# Designing a minibinder for Primosomal replication protein N

A lysine in a loop brings a long, positively charged side chain to a site built mostly from strands. It belongs to the target, Primosomal replication protein N from Pseudomonadota. All structures and binding effects described here are computed, not measured.

Target sequence: MNCITLSGKLVERKALRYTPAGVAVSEGWLQHSSSQIESGVERLVEVEIAVVALGENARWLQAAPLGGAVKLTGFLAAKSRNSKAPVLHVNTLEFLEGNENGSILQEEG

Starting binder, 77 residues: SGIEVQMDPESMREHLDRFSDALADSPEFQAEVRFFRELMQQPGMTQEALNRQFAILLLDFLAHLQEEARRRAAEQQ

Predicted complex (target, then binder):
């Protein structure tokens, strides 16, 4: 099992492209911000991770507004054989309702 | 929290190896990798606890990579 759920803002996105088989591919960057508790101490974390989506998820990622909040699930992999950077391969994508003008998202435990 | 990990120990080891190689010249991060490997060997350690600790390790890894990238960009200006 290799599954990561991560929320953040889509801050950058490459133009939609297609594989030779006609499968849509969207690549982008997710900026994650959260407070984490480590050894009883709260730490603020702000990081970016590369994301890649295929097929229907690629079209949904392309439809997401830049700077818009999303919640992704997917698997972690290397960007390439020789890359130091991980990439999150999207399995599911949820548009989180905007944090503008009183939009409310409730976290459920 | 905004992050949740569900990963088996074999996948964790594979990613740890790659993370360790990527930040081989960071003593602080290498200590984090060693600590996590020791946690994986503890008899009372639950998978849920390992998942939580791996999430922290992943975020620390990304932060170190991002800092390295910023440093490289500043040096090339």
């Amino acid at each position: 099992m290799n599954c990561i759920t991560l929320s953040g803002k889509l801050v950058e996105r490459k133009a939609l492209r297609y594989t030779p088989a006609g499968v849509a591919v969207s690549e982008g960057w997710l900026q994650h911000s959260s407070s984490q508790i480590e050894s009883g101490v709260e730490r603020l974390v702000e990081v970016e991770i590369a994301v890649v989506a295929l097929g229907e998820n690629a079209r949904w990622l392309q439809a997401a507004p830049l700077g818009g909040a999303v919640k992704l699930t997917g698997f972690l992999a290397a960007k390439s054989r020789n890359s130091k950077a991980p990439v999150l391969h999207v399995n599911t994508l949820e548009f989180l309702e905007g944090n503008e003008n009183g939009s409310i998202l409730q976290e459920e435990g | 929290s905004g992050i949740e990990v569900q990963m088996d120990p074999e996948s964790m080891r594979e990613h740890l190896d790659r993370f360790s190689d990527a930040l081989a010249d960071s003593p602080e991060f290498q200590a984090e990798v060693r600590f996590f490997r020791e946690l994986m060997q503890q008899p009372g350690m639950t998978q849920e606890a390992l998942n939580r600790q791996f999430a922290i390790l992943l975020l620390d890894f990304l932060a170190h990579l991002q800092e390295e990238a910023r440093r490289r960009a500043a040096e090339q200006q």

The binder's first strand pairs with the target's N-terminal strand, while its first and third helices meet the surface around target L76, P86 and that lysine, K84. Each step mutates the reference, meaning the best design so far, and is compared with it.

## Step 1: L62S

Q: Does L62S cost any predicted binding?

A: Yes, a great deal. Binder L62, in the third helix, rests against target V47, I49 and P86. With serine, no reliable complex emerges, probably because a small polar side chain cannot cover this hydrophobic patch.

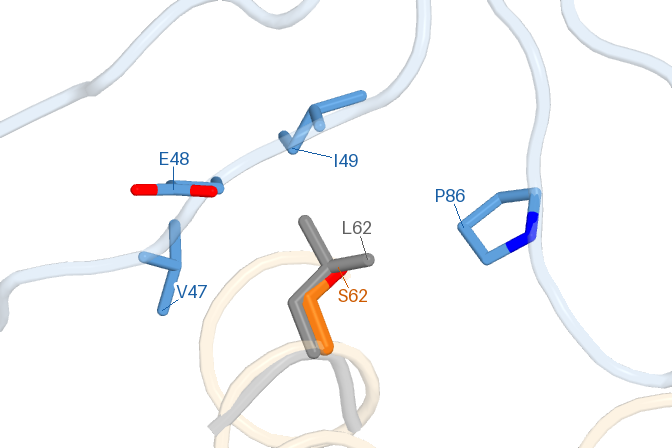
L62S beside target V47, I49 and P86, with the old side chain gray, the new one orange and target residues blue. In every panel, a dashed line is a polar contact in that particular model; only those that persist from model to model count as bonds in the text.

## Step 2: L62F

Q: Would the L62F variant be expected to lose grip on the target?

A: Yes, its predicted grip loosens sharply, and its placement is uncertain. Phenylalanine is hydrophobic too, so the patch at target V47, I49 and P86 seems to need leucine's size and shape as well.

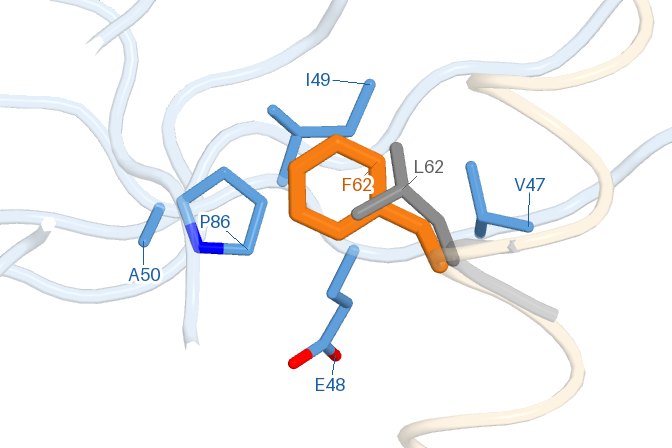
L62F with target V47, I49 and P86.

## Step 3: A22R/L62F

Q: Is A22R/L62F a predicted upgrade over the reference?

A: No, it is a steep downgrade, with no dependable pose. Binder A22, in the first helix, touches target K84, which might repel an arginine. However, L62F alone already does badly, so the effect of A22R is unknown.

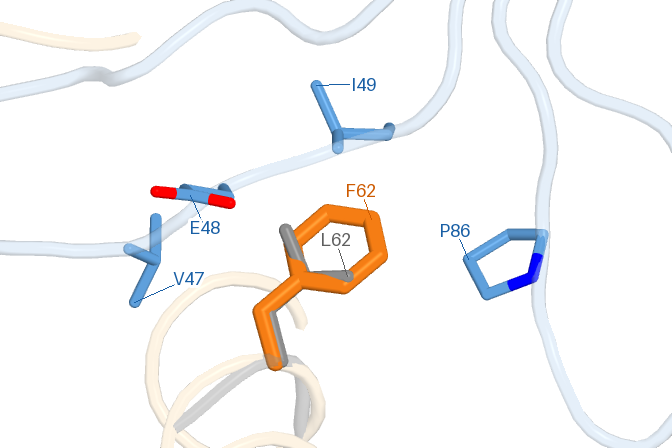
L62F from the double variant, laid onto the earlier pose, near target V47, I49 and P86.

## Step 4: M7F

Q: Which is predicted to bind more tightly, M7F or the reference?

A: The reference, by far. Binder M7 lies in the pairing strand, against target N2. The variant has no convincing pose, perhaps because a rigid ring fits poorly where flexible methionine sat.

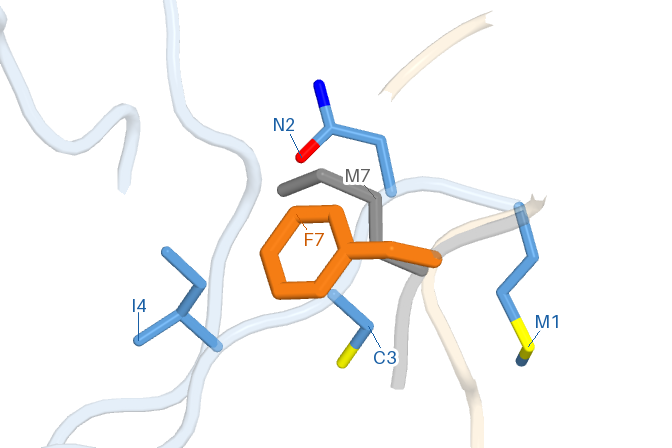
M7F, laid onto the earlier pose, beside target N2 and I4.

## Step 5: E4D

Q: What is the computed impact of E4D on binding strength?

A: It falls steeply, leaving the pose unresolved. Binder E4 pairs with target T5 through backbone hydrogen bonding. Aspartate keeps the charge but favors strands less, which may undermine that pairing.

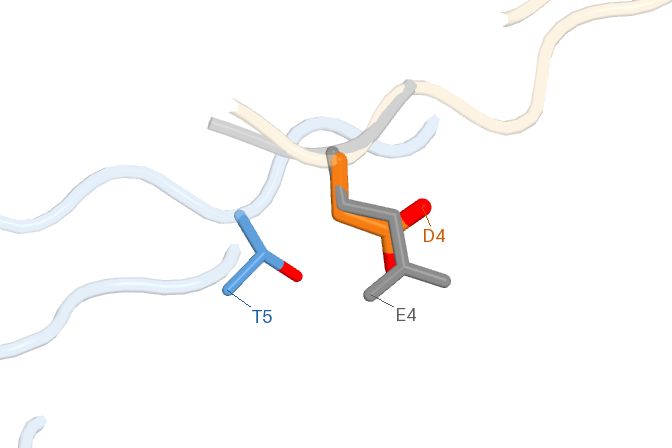
E4D, laid onto the earlier pose, opposite target T5.

## Step 6: R18A/F61A

Q: Is R18A/F61A predicted to be stronger, weaker or unchanged?

A: Much weaker, with no trustworthy pose. Binder R18, in the first helix, contacts target A78, and binder F61, in the third, covers target P86. Alanines probably leave gaps, but this step cannot apportion the loss.

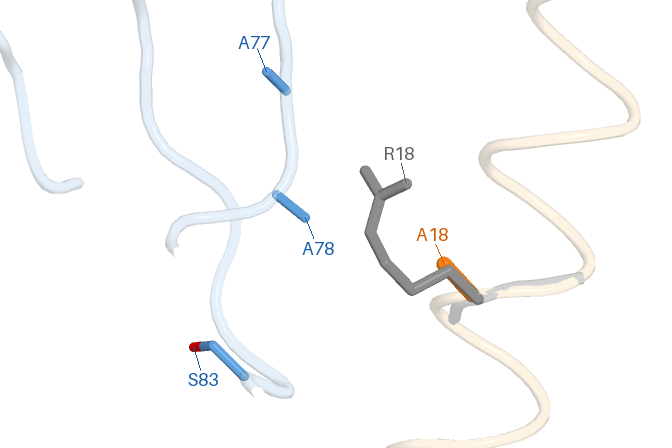
R18A from the double variant, laid onto the earlier pose, near target A77, A78 and S83.

## Step 7: D21E

Q: Does D21E cost any predicted binding?

A: No, it gains binding. Neither residue at this first-helix position holds a steady contact with the target, and binder Q6 stops packing against target M1, so contacts do not explain the gain. Glutamate's greater liking for helices may help. D21E is carried forward.

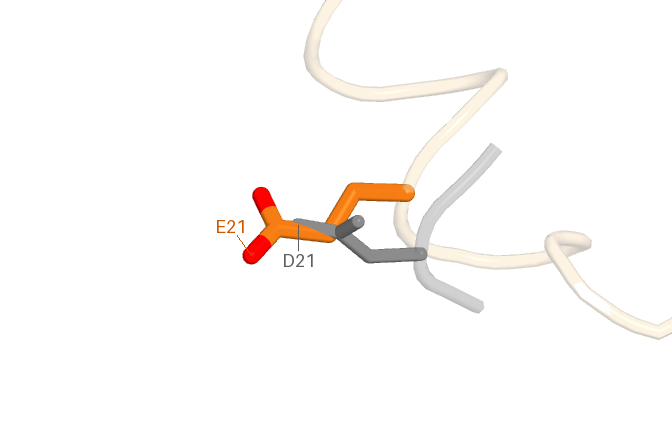
D21E, with no target residue close enough to draw.

## Step 8: S11H

Q: Would the S11H variant be expected to lose grip?

A: Yes, its predicted grip loosens greatly. Binder S11, in the first helix, only grazes target M1 and N2, whereas histidine hydrogen-bonds to the M1 backbone and presses against N2. Binder G2 also gains hydrogen bonding to target S7, and binder R72 no longer sits near the like charge of target K84. These seemingly helpful changes leave the loss unexplained.

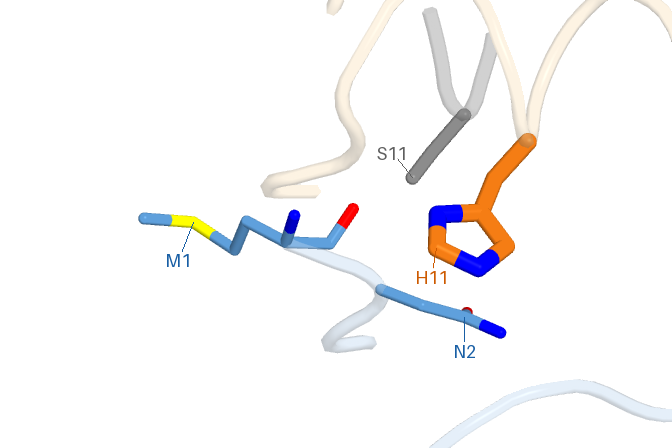
S11H beside target M1 and N2.

## Step 9: D8S

Q: Is D8S a predicted upgrade over the reference?

A: No, it is a major downgrade, with no reliable placement. Binder D8, in the loop after the strand, lies against target M1 and pairs with its backbone. Aspartate may help shape this loop or complement the target's positive amino terminus.

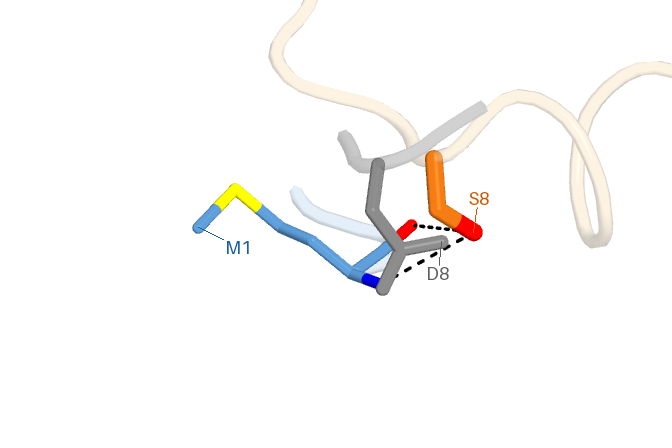
D8S next to target M1.

## Step 10: Q6I

Q: Which is predicted to bind more tightly, Q6I or the reference?

A: The reference, by a wide margin. Binder Q6 shares backbone hydrogen bonding with target C3, while the variant finds no settled pose. Isoleucine usually suits strands, so the cause is unclear.

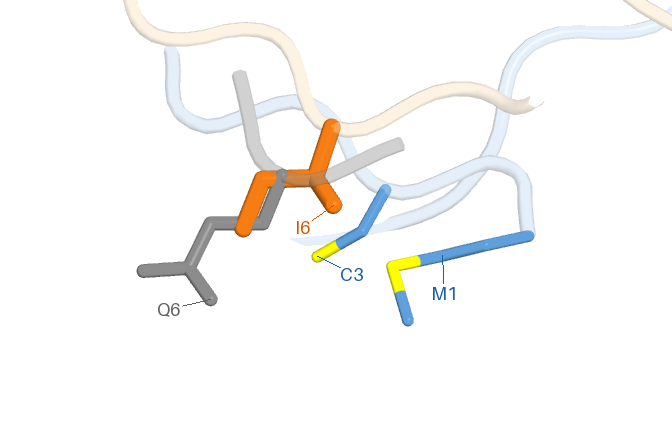
Q6I alongside target M1 and C3.

## Step 11: R18L

Q: What is the computed impact of R18L on binding strength?

A: It increases. Leucine keeps arginine's contact with target A78 and also reaches target K84, while binder R72 is no longer close to that lysine. Nonpolar packing along the lysine's stem, with less positive charge nearby, plausibly helps. R18L joins D21E in the reference.

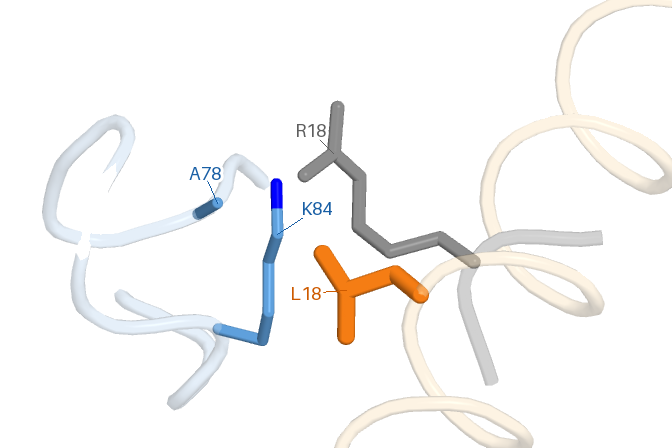
R18L with target A78 and K84.

## Step 12: F61M

Q: Is F61M predicted to be stronger, weaker or unchanged?

A: Far weaker, and the pose becomes doubtful. Binder F61 lies against target P86. Aromatic rings stack well on proline, which methionine probably cannot match.

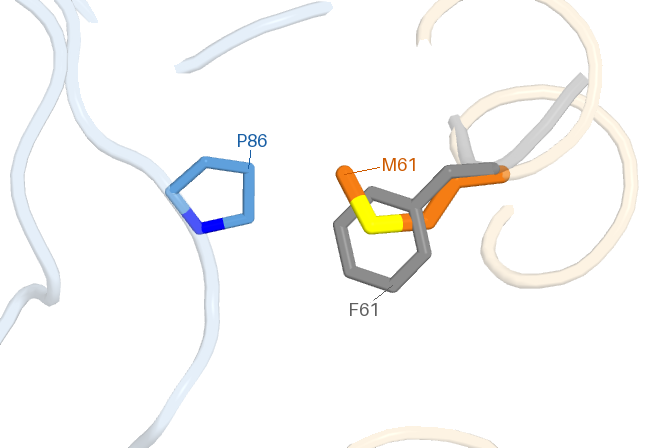
F61M, laid onto the earlier pose, next to target P86.

## Step 13: S26N

Q: Does S26N cost any predicted binding?

A: Yes, heavily. Neither serine nor asparagine in this binder loop makes lasting contact with the target, so the interface offers no explanation. An effect on the binder's own fold is possible.

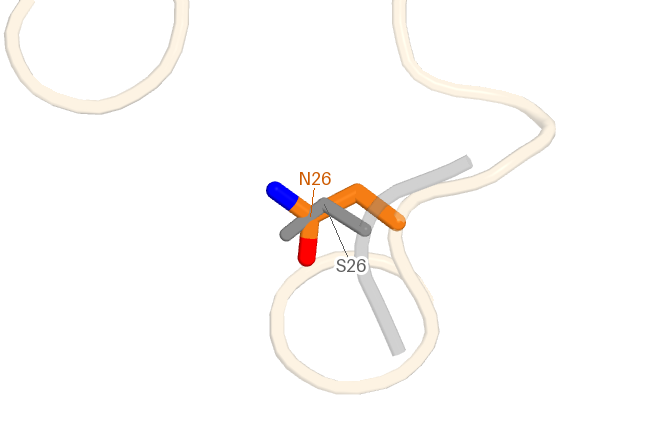
S26N, with no target residue close enough to draw.

## Step 14: M7P

Q: Would the M7P variant be expected to lose grip?

A: Yes, its predicted grip loosens drastically, and no clear pose remains. Binder M7 now contacts target N2 and I4. Proline shortens that reach and lacks a backbone NH, so it probably distorts the strand.

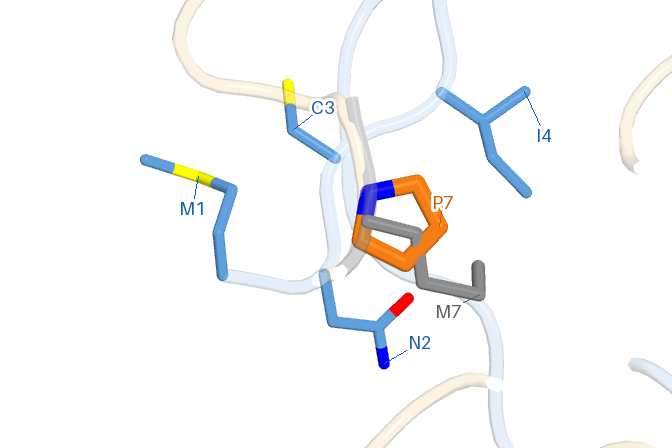
M7P, laid onto the earlier pose, beside target N2 and I4.

## Step 15: G2Q

Q: Is G2Q a predicted upgrade over the reference?

A: No, it is a large downgrade. Glutamine keeps the backbone pairing of binder G2 with target S7 and adds hydrogen bonding there, so contacts do not account for the result. Glycine's flexibility may matter just before the strand.

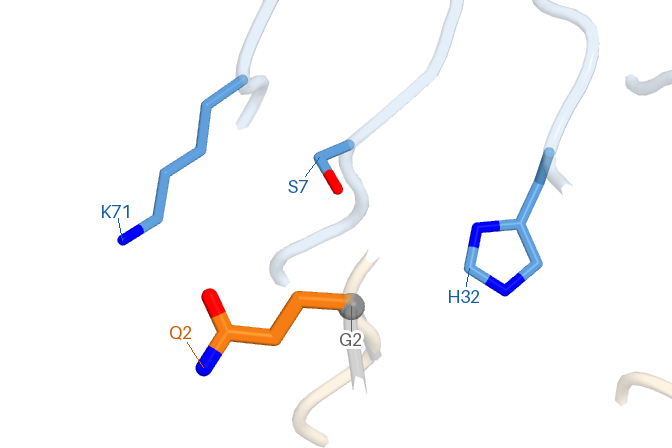
G2Q near target S7, H32 and K71.

## Step 16: H15F/F61Y

Q: Which is predicted to bind more tightly, H15F/F61Y or the reference?

A: The H15F/F61Y variant. In the binder's first helix, H15 touches target L76 and hydrogen-bonds to its backbone; phenylalanine gives up that bond but covers both L76 and A77. Binder Y61 keeps a ring on target P86 and adds hydrogen bonding to the target K84 backbone. Meanwhile, binder M7, S11 and L59 lose contacts with target I4, M1 and Q36, respectively. Either mutation could drive the gain, and both are kept.

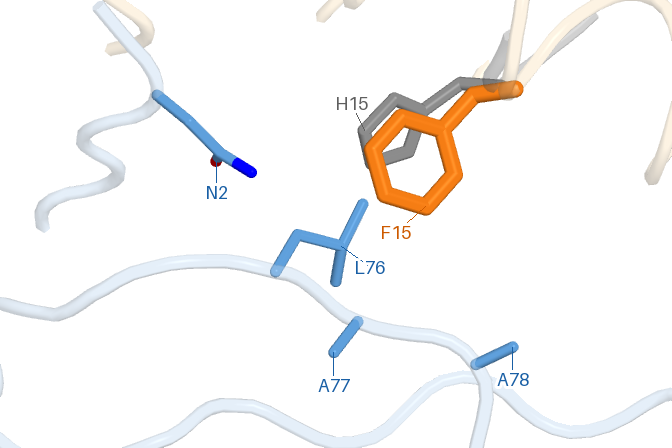
H15F from the double variant, near target L76, A77 and A78.

## The final design

The best design carries H15F/R18L/D21E/F61Y. It is predicted to bind far better than the start, with a confidently modelled interface.

Final sequence: SGIEVQMDPESMREFLDLFSEALADSPEFQAEVRFFRELMQQPGMTQEALNRQFAILLLDYLAHLQEEARRRAAEQQ

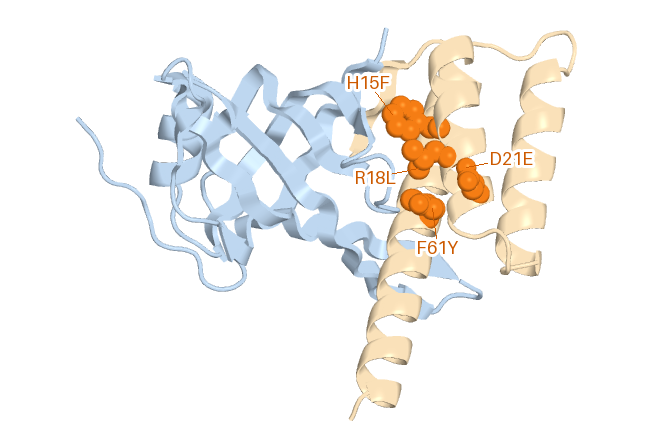
The final complex, with the target pale blue, the binder pale orange and the mutated side chains as orange spheres.

## What this target wants

The predictions favor backbone pairing of binder G2, E4, Q6 and D8 with target S7, T5, C3 and M1, with flexible methionine at binder position 7. Even the conservative E4D is poorly tolerated here.

On the helices, they favor leucine at 62 against target V47, I49 and P86, and an aromatic ring at 61 on target P86. Binder F15 and L58 cover target L76. Around target K84, they favor leucine over arginine at binder position 18; in the final model, binder A22 and L65 pack against this lysine and binder E68 forms a salt bridge with it. Away from the interface, glutamate is preferred to aspartate at 21.

The predictions argue against serine or phenylalanine at 62, methionine at 61, and proline or phenylalanine at 7. They also disfavor G2Q, S11H and S26N, a reminder that neither extra contacts nor distance from the target makes a mutation safe.